The target is the regulatory protein RecX from Marinagarivorans algicola: MNDELTEPSELYRWLYHKGIELLARREHGRSELQTKLQQKLTAHKRLKGEMAGPVNVAMTQALDKLEYYDYLNDERFVQAYVNSRINKGYGINRIQQELKQKGLADQLIDRHLSARDDGPLEDSMIYRTWYKKFRILAQEPKDRAKQQRFLLYRGFSHHEVSRLFDYLKSV

The starting binder is a nanobody (VHH): EVQLVESGGGLVQAGGSLRLFCAASGFTFSDYNMAWLRQAPGKRREWVALINDNGREFYADSVKDRFTISRDNAKNTVSLQMNSLKPEDTAIYFCARLDELDVDLWGQGTQVTVSS

Backbone model:
Amino acid sequence: MNDELTEPSELYRWLYHKGIELLARREHGRSELQTKLQQKLTAHKRLKGEMAGPVNVAMTQALDKLEYYDYLNDERFVQAYVNSRINKGYGINRIQQELKQKGLADQLIDRHLSARDDGPLEDSMIYRTWYKKFRILAQEPKDRAKQQRFLLYRGFSHHEVSRLFDYLKSV
Amino acid sequence: EVQLVESGGGLVQAGGSLRLFCAASGFTFSDYNMAWLRQAPGKRREWVALINDNGREFYADSVKDRFTISRDNAKNTVSLQMNSLKPEDTAIYFCARLDELDVDLWGQGTQVTVSS
Repeated sequence: MNDELTEPSELYRWLYHKGIELLARREHGRSELQTKLQQKLTAHKRLKGEMAGPVNVAMTQALDKLEYYDYLNDERFVQAYVNSRINKGYGINRIQQELKQKGLADQLIDRHLSARDDGPLEDSMIYRTWYKKFRILAQEPKDRAKQQRFLLYRGFSHHEVSRLFDYLKSV
Repeated sequence: EVQLVESGGGLVQAGGSLRLFCAASGFTFSDYNMAWLRQAPGKRREWVALINDNGREFYADSVKDRFTISRDNAKNTVSLQMNSLKPEDTAIYFCARLDELDVDLWGQGTQVTVSS
């Protein structure tokens, strides 16, 4: 049988190369990449009935090699993800939730998010997100509550919104 | 009209070097990931190296640190510098364009033969 994926070394090479193809498009965390590779393997009809040897071993070997070559790196993924989401106007609470769902370690997530809550308020992401949507702080309590609800939906904390509105009243 | 044309193959002694070239035409070259694959006698076609549209390079375990993929988006070319060649590197080498995760365009291939 010369089927490419019936031998453990052939399965390893296939998983390694599919991993490279995914990583070439964007950064991935290890848990996310493993899930995608498993899904691709399951979708490949020839592999469901014809695989020889343990899939878990080949998967672990491929992911370990991708990490060894630094093609796969959870910290680099978190940095890229956080930068991208902040630039799209999302707050820390939402970004943290999204990274947890992707299987990243809490300590890694918190380290990268706490370092991003610095700087002058007028340069902050909450200010830019508010300005793009509203431009003017609402004077009536009912309309100000609408502005607050939008910012909370974007994942900014109550504390961040309060700081923003206090700043906007002082200028 | 959309095509990939490989060149630079030949016979080389073990330990030697060879440089392969791939000329692309008929599409927006800078938008695509590009790859080199190879097929040795009696073996299945395998990935050798990949370069994404941002220029980041990825290599098969068997060629890492010996081969270098590069691209020139101004000239629509991909090249593969192969150093420290071994007899097991003997194969037909193919330039490939990737769409998503699949090869969607192949060159005709160029033969590389490494003698001992």

The site is mostly helical, and residues are numbered sequentially along each chain, with no antibody scheme. Target Ile20, Leu23 and Ala24 form a nonpolar patch together with Tyr71, a loop residue. Around it lie target Tyr16, His17 and Tyr69 and a charged border that includes Glu21, Arg25, Glu27, Lys65, Asp70 and Arg76.

The starting nanobody meets this surface largely through CDR2. Its Phe58 rests on the patch, Leu50 and Asn52 contact target Ala24, Arg56 forms a salt bridge with target Glu27, and the backbone of Tyr59 hydrogen-bonds to target Tyr16 and Tyr71. From the framework, Trp47 lies against target His17 and Glu21, Asp61 and Lys64 against target Tyr69, and Arg44 against target Glu4. In CDR3, Glu100 pairs with target Arg25 and Leu101 touches target Glu21. All structures and effects on binding described here come from computational prediction, not measurement.

It seems from the prediction that Y59N, placed in the starting design, is favorable to binding. This CDR2 position bonds to target Tyr16 and Tyr71 through its backbone, so asparagine keeps the hydrogen bonds that tyrosine makes. The new contact is elsewhere, with binder Trp47 now resting against target Tyr16. A smaller side chain may let the neighboring framework settle closer, though that is only an inference. Y59N is carried forward into the baseline, the best design so far, on which each mutant is built and against which it is judged.

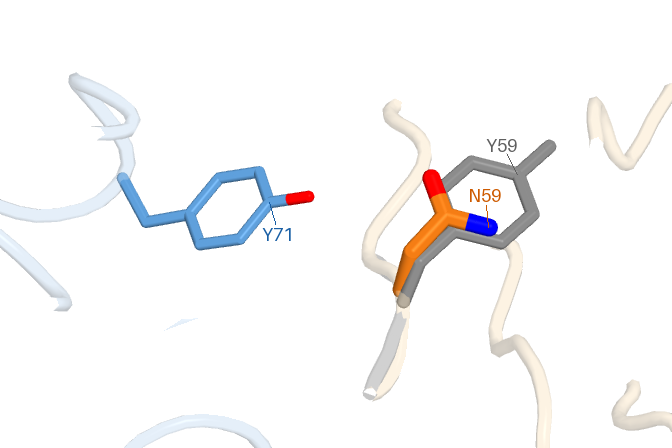
Y59N is shown beside target Tyr71, with the old side chain in gray, the new one in orange and the target in blue. Here and below, any dashes link polar atoms that lie close in one sampled model; the discussion ignores those that don't recur across predictions.

N33S+E57R renders the binder far less potent at binding the target in the model. Asn33 in CDR1 only grazes target Ala24, and serine there has no stable contact. Position 57 in CDR2 brushes target Tyr71 whether it is glutamate or arginine. These small differences do not explain so large a loss, and neither substitution can be singled out. Both are dropped.

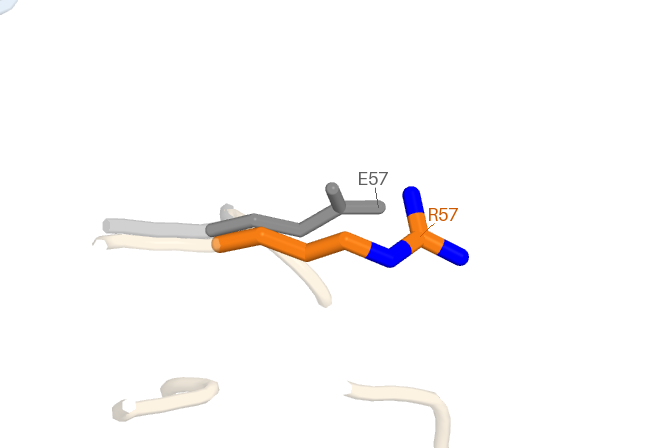
E57R is shown with no target residue near enough to draw.

After N54R+E100K, the predicted affinity for the target is higher. Asn54 in CDR2 has no lasting contact, whereas arginine reaches the backbone of target Ala24 and Arg25 and hydrogen-bonds to it. These residues lie where a helix gives way to a loop, and exposed carbonyls at such a place suit a long, positively charged donor. In CDR3, Glu100 gives up its salt bridge to target Arg25, and the lysine finds no partner. The new hydrogen bonds are a plausible source of the gain, but the result belongs to the pair. Both substitutions join Y59N in the baseline.

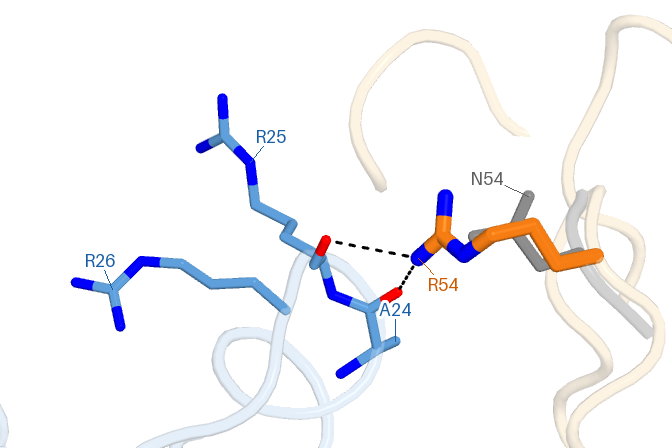
N54R is shown with target Ala24, Arg25 and Arg26.

Next to the baseline, the L50F+R54L mutant is predicted to bind the target worse. Leu50 in CDR2 by now only skims target Ala24, and phenylalanine makes fuller contact with it. Leucine at binder position 54, however, has no side-chain donor and loses the bonds to the backbone of target Ala24 and Arg25. That loss may outweigh the added packing, although the larger ring could carry a cost of its own. The baseline stands.

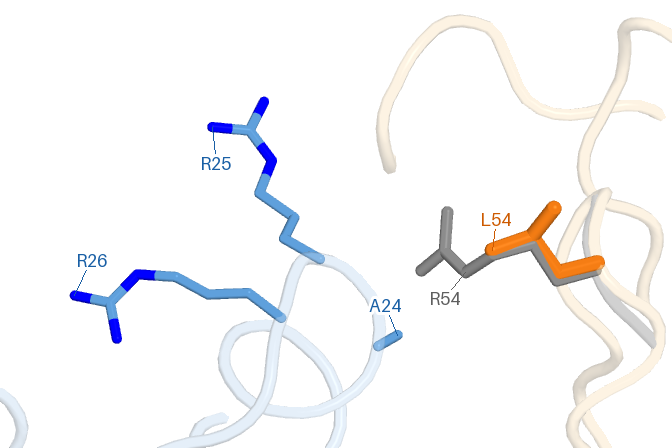
R54L is shown alongside target Ala24, Arg25 and Arg26.

The L50R+F58W mutant shows sharply reduced binding in the prediction. In the baseline, Phe58 sits against target Ile20, Leu23, Ala24 and Tyr71, with binder Leu50 at the edge of that patch. The mutant cannot be placed reliably on the target, so its contacts are unknown. A charge beside a nonpolar surface and a bulkier ring on top of it could each disturb the fit. Neither is kept.

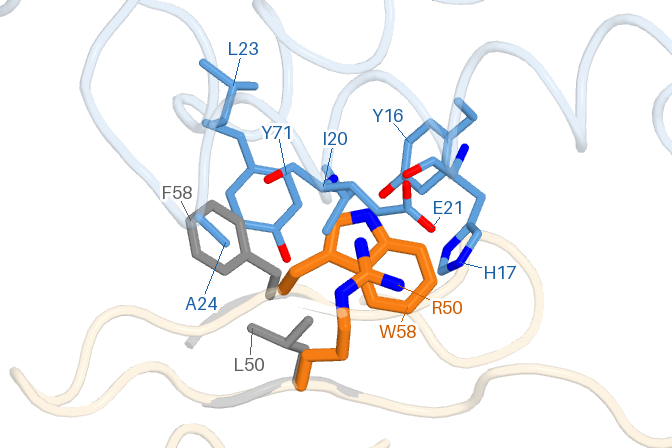
L50R+F58W is laid onto the baseline pose, among target Tyr16, His17, Ile20, Glu21, Leu23, Ala24 and Tyr71.

It seems that L50S+F58Y, placed in the baseline, is strongly unfavorable to modelled binding. The nanobody docks differently, and both CDR2 positions leave the patch around target Ala24. Binder Ser50 hydrogen-bonds to the backbone of target Ala52, while binder Tyr58 lies against that alanine and bonds to target Glu50. Each substitution adds a hydroxyl to a nonpolar face, which may make the original site less attractive. The mutant is set aside.

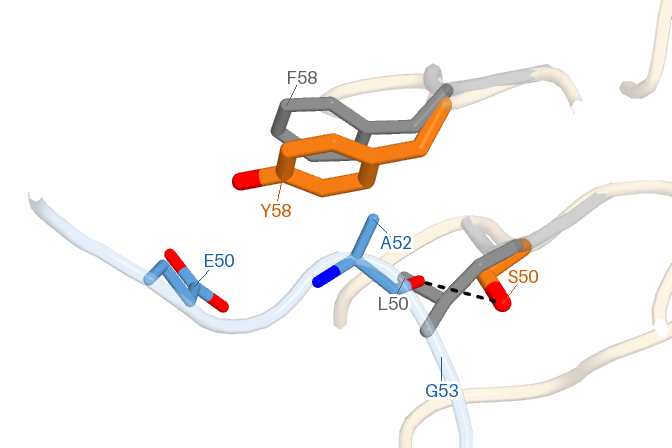
L50S+F58Y is shown with target Glu50, Ala52 and Gly53, with the baseline binder laid onto the mutant's pose.

F58S alone renders the binder far less potent in the prediction. Serine is too small and polar to replace a phenyl ring across target Ile20, Leu23, Ala24 and Tyr71, and no trustworthy arrangement of the complex emerges. Because nothing else changes, this mutant ties the loss to binder position 58 and suggests that burying the ring anchors the interface. Phe58 stays.

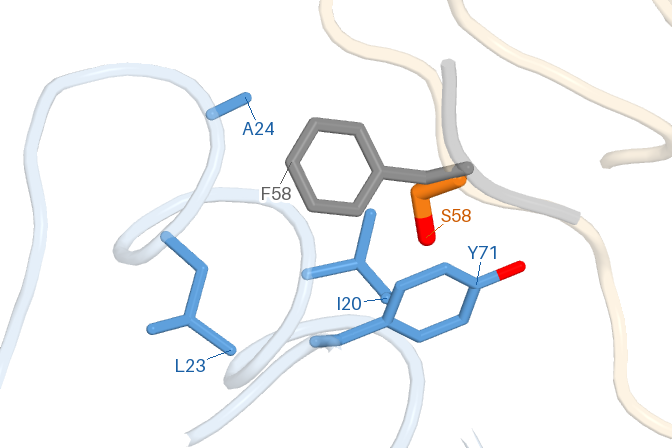
F58S is laid onto the baseline pose, facing target Ile20, Leu23, Ala24 and Tyr71.

After R56L+F58I, the computed affinity is much lower. Baseline Arg56 forms a salt bridge with target Glu27 and hydrogen-bonds to the backbone of target Asp70 and Tyr71, despite the like charge of target Arg76 nearby. A leucine side chain can do neither. Isoleucine keeps binder position 58 nonpolar but trades a flat ring for a branched shape. The mutant's placement is too uncertain to reveal new contacts, and the loss cannot be divided between the substitutions. Both are discarded.

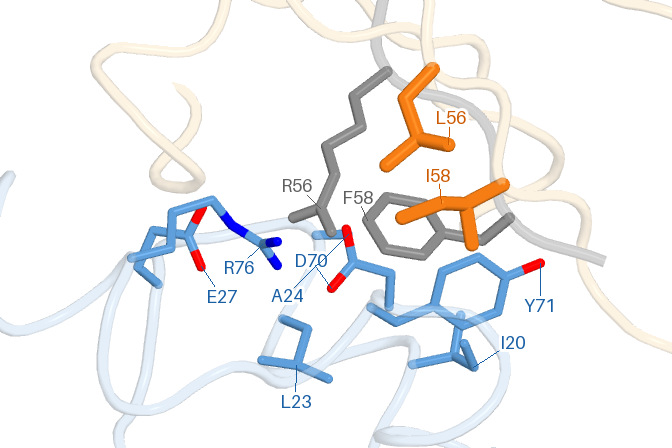
R56L+F58I is shown with target Ile20, Leu23, Ala24, Glu27, Asp70, Tyr71 and Arg76.

Next to the baseline, the R56F mutant is expected to bind far worse. The salt bridge to target Glu27 and the bonds to the backbone of target Asp70 and Tyr71 disappear, and phenylalanine holds no contact in their place. The nanobody also shifts, and its Asp61 comes away from target Tyr16. Arginine's polar links appear to be worth much more than any relief from repulsion by target Arg76. The baseline keeps Arg56.

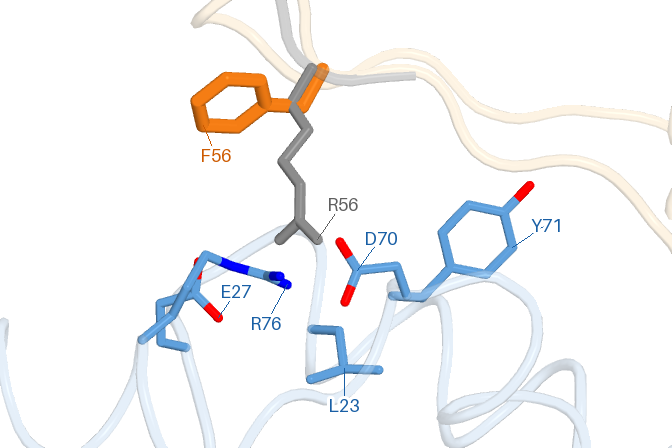
R56F is shown with target Leu23, Glu27, Asp70, Tyr71 and Arg76.

The R56Q+L101Y mutant shows greatly reduced predicted binding. Glutamine can donate hydrogen bonds, but it is neutral and shorter than arginine, and it retains none of the contacts of Arg56. In CDR3, Leu101 lies against target Glu21 and Arg25, whereas Tyr101 meets target Arg26, Phe77, Tyr81 and Ser84 in a different binding mode. Losing the arginine may release the original pose, or the tyrosine may favor another. The baseline is unchanged.

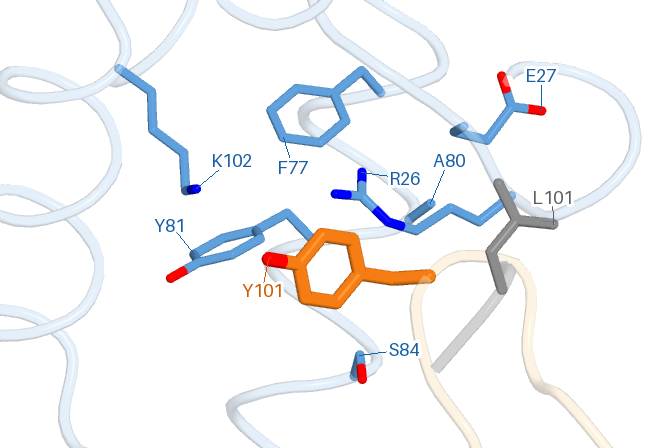
L101Y is shown near target Arg26, Phe77, Tyr81 and Ser84, with the baseline binder laid onto the mutant's pose.

It seems that F29V+N59Y, placed in the baseline, is largely inconsequential for predicted binding. Position 29 in CDR1 does not engage the target with either residue. The restored Tyr59 makes the same backbone bonds to target Tyr16 and Tyr71, while binder Arg56 loses its bond to the backbone of target Tyr71. The earlier advantage of asparagine may therefore depend on the surrounding sequence, or be masked here by F29V. Neither substitution is adopted.

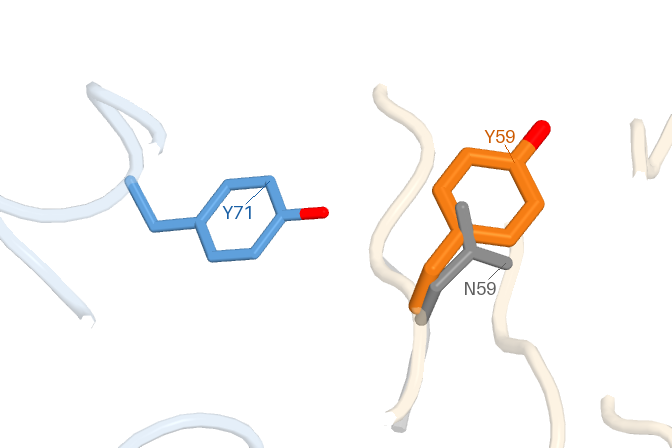
N59Y is shown beside target Tyr71.

D99G renders the binder neither clearly more nor less potent in the model. Asp99 in CDR3 has no regular partner on the target, whereas the backbones of binder Gly99 and Lys100 both hydrogen-bond to target Arg25, perhaps because glycine lets the loop bend more freely. Meanwhile binder Arg56 loses its bond to target Tyr71, and binder Leu101 leaves target Glu21. The gains and losses may roughly cancel, and Asp99 stays.

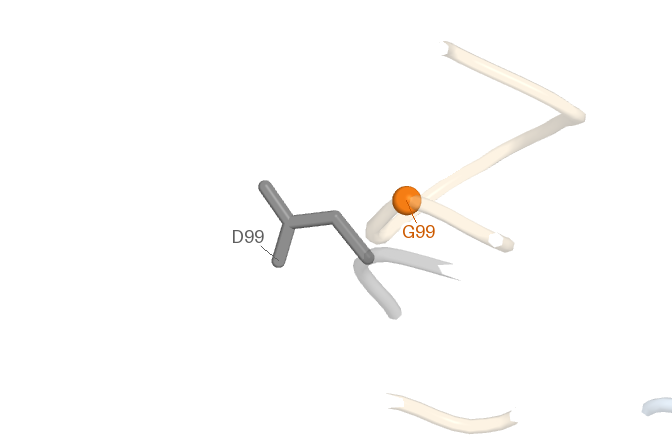
D99G is shown with no target residue within drawing distance.

After V103I, the predicted affinity is about the same. Neither valine nor isoleucine at this CDR3 position makes a persistent contact, so the extra methylene presumably has nothing on the target to act on. The baseline retains Val103.

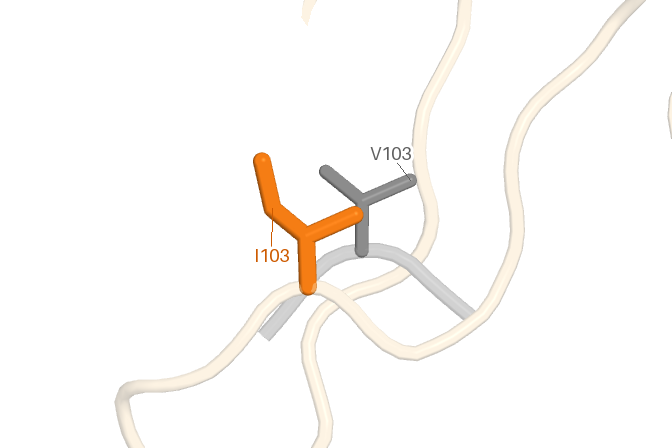
V103I is shown without target residues, as none lies close enough.

Next to the baseline, the L98N mutant is computed to bind about equally well. This CDR3 residue has no settled contact before or after the substitution. The nanobody nevertheless moves, separating its Arg56 from the backbone of target Tyr71, its Asp61 from target Tyr16 and its Leu101 from target Glu21. Those particular contacts thus appear to be dispensable. The substitution is not carried forward.

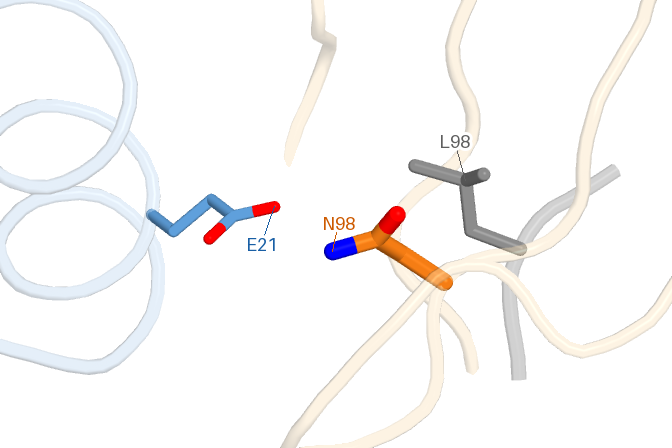
L98N is shown with target Glu21.

The L101H mutant shows essentially unchanged binding in the prediction. Leucine rests against target Glu21 and Arg25, while the more polar histidine makes only glancing contact with them. Since loosening this packing costs little, it is probably a minor part of the interface. Leu101 remains in the baseline.

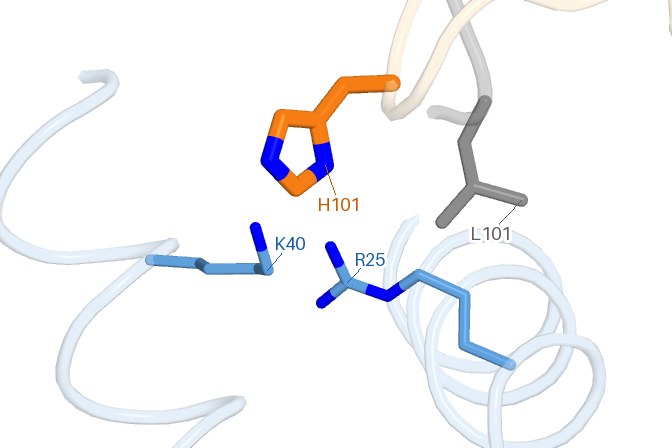
L101H is shown near target Arg25 and Lys40, with the baseline binder laid onto the mutant's pose.

It seems that R54L+R56L, placed in the baseline, is unfavorable to predicted binding. Neither leucine holds on to the target, so CDR2 loses the salt bridge to target Glu27 and the arginines' bonds to the backbone of target Ala24, Arg25, Asp70 and Tyr71. This fits a preference for long, charged donors at the border of the patch. The drop is smaller than for R56F alone, which the lost contacts do not explain. Both arginines stay.

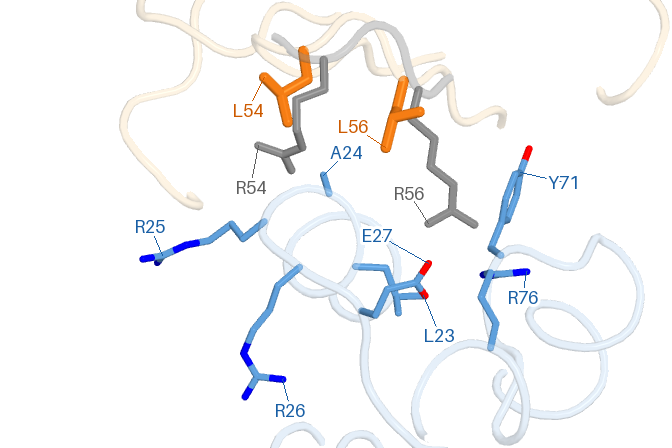
R54L+R56L is shown with target Leu23, Ala24, Arg25, Arg26, Glu27, Tyr71 and Arg76.

N59S+L101V leaves the binder about as potent as the baseline in the model. Serine preserves the backbone bonds to target Tyr16 and Tyr71, as tyrosine and asparagine do. The shorter Val101 still touches target Glu21 but no longer target Arg25, and binder Lys100 now sits near the like charge of that arginine. Both positions appear tolerant, and neither substitution is taken up.

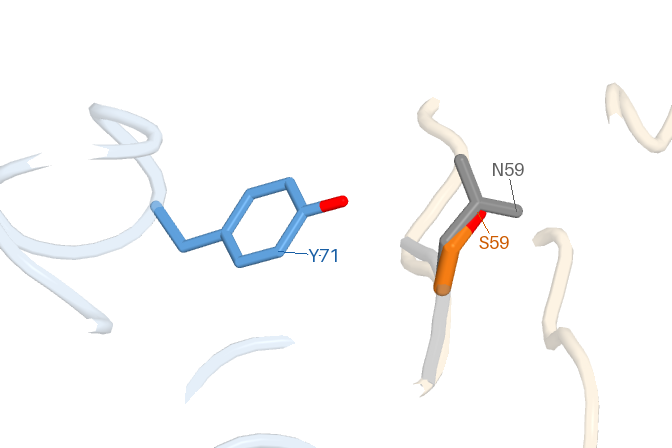
N59S is shown next to target Tyr71.

The best design overall is Y59N+N54R+E100K: EVQLVESGGGLVQAGGSLRLFCAASGFTFSDYNMAWLRQAPGKRREWVALINDRGREFNADSVKDRFTISRDNAKNTVSLQMNSLKPEDTAIYFCARLDKLDVDLWGQGTQVTVSS

It is predicted to bind far better than the starting nanobody, with moderate confidence in the modelled interface.

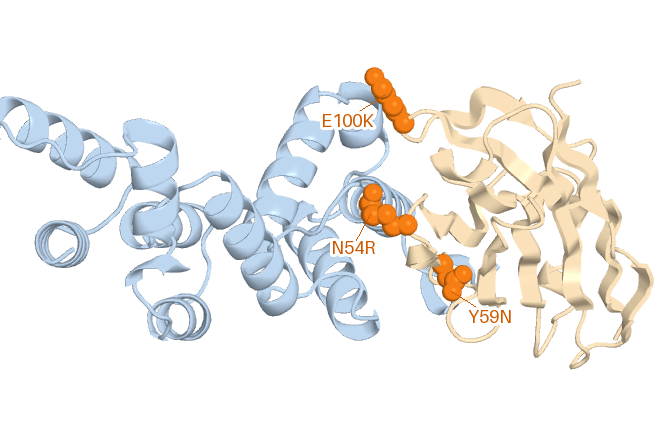
The whole final complex is shown with the target in pale blue, the binder in pale orange and the side chains changed by Y59N+N54R+E100K as orange spheres.

The predictions favor a binder that holds this target through CDR2, with a nonpolar center and polar links around it. The clearest preferences, each supported by a single substitution, are binder Phe58 on the patch of target Ile20, Leu23, Ala24 and Tyr71, and binder Arg56 reaching target Glu27 and the backbone at target Asp70. Arginine also looks favored at binder position 54, where it bonds to the backbone of target Ala24 and Arg25, although it is only ever changed together with another residue. Binder Asn52 and the framework residues Trp47, Asp61 and Lys64 complete the interface, but their preferences are untested.

There is more freedom at binder position 59, which bonds through its backbone with asparagine, serine or tyrosine, though asparagine is favored in the starting sequence. CDR3 accepts L98N, D99G, L101H and V103I with little predicted change, and the best design does without the salt bridge from binder Glu100. The predictions argue against serine at binder position 58, and every mutant carrying tryptophan, tyrosine or isoleucine there also fares poorly, as does every pair that replaces Leu50, and N33S+E57R. They likewise disfavor the mutants that exchange Arg54 or Arg56 for an uncharged side chain.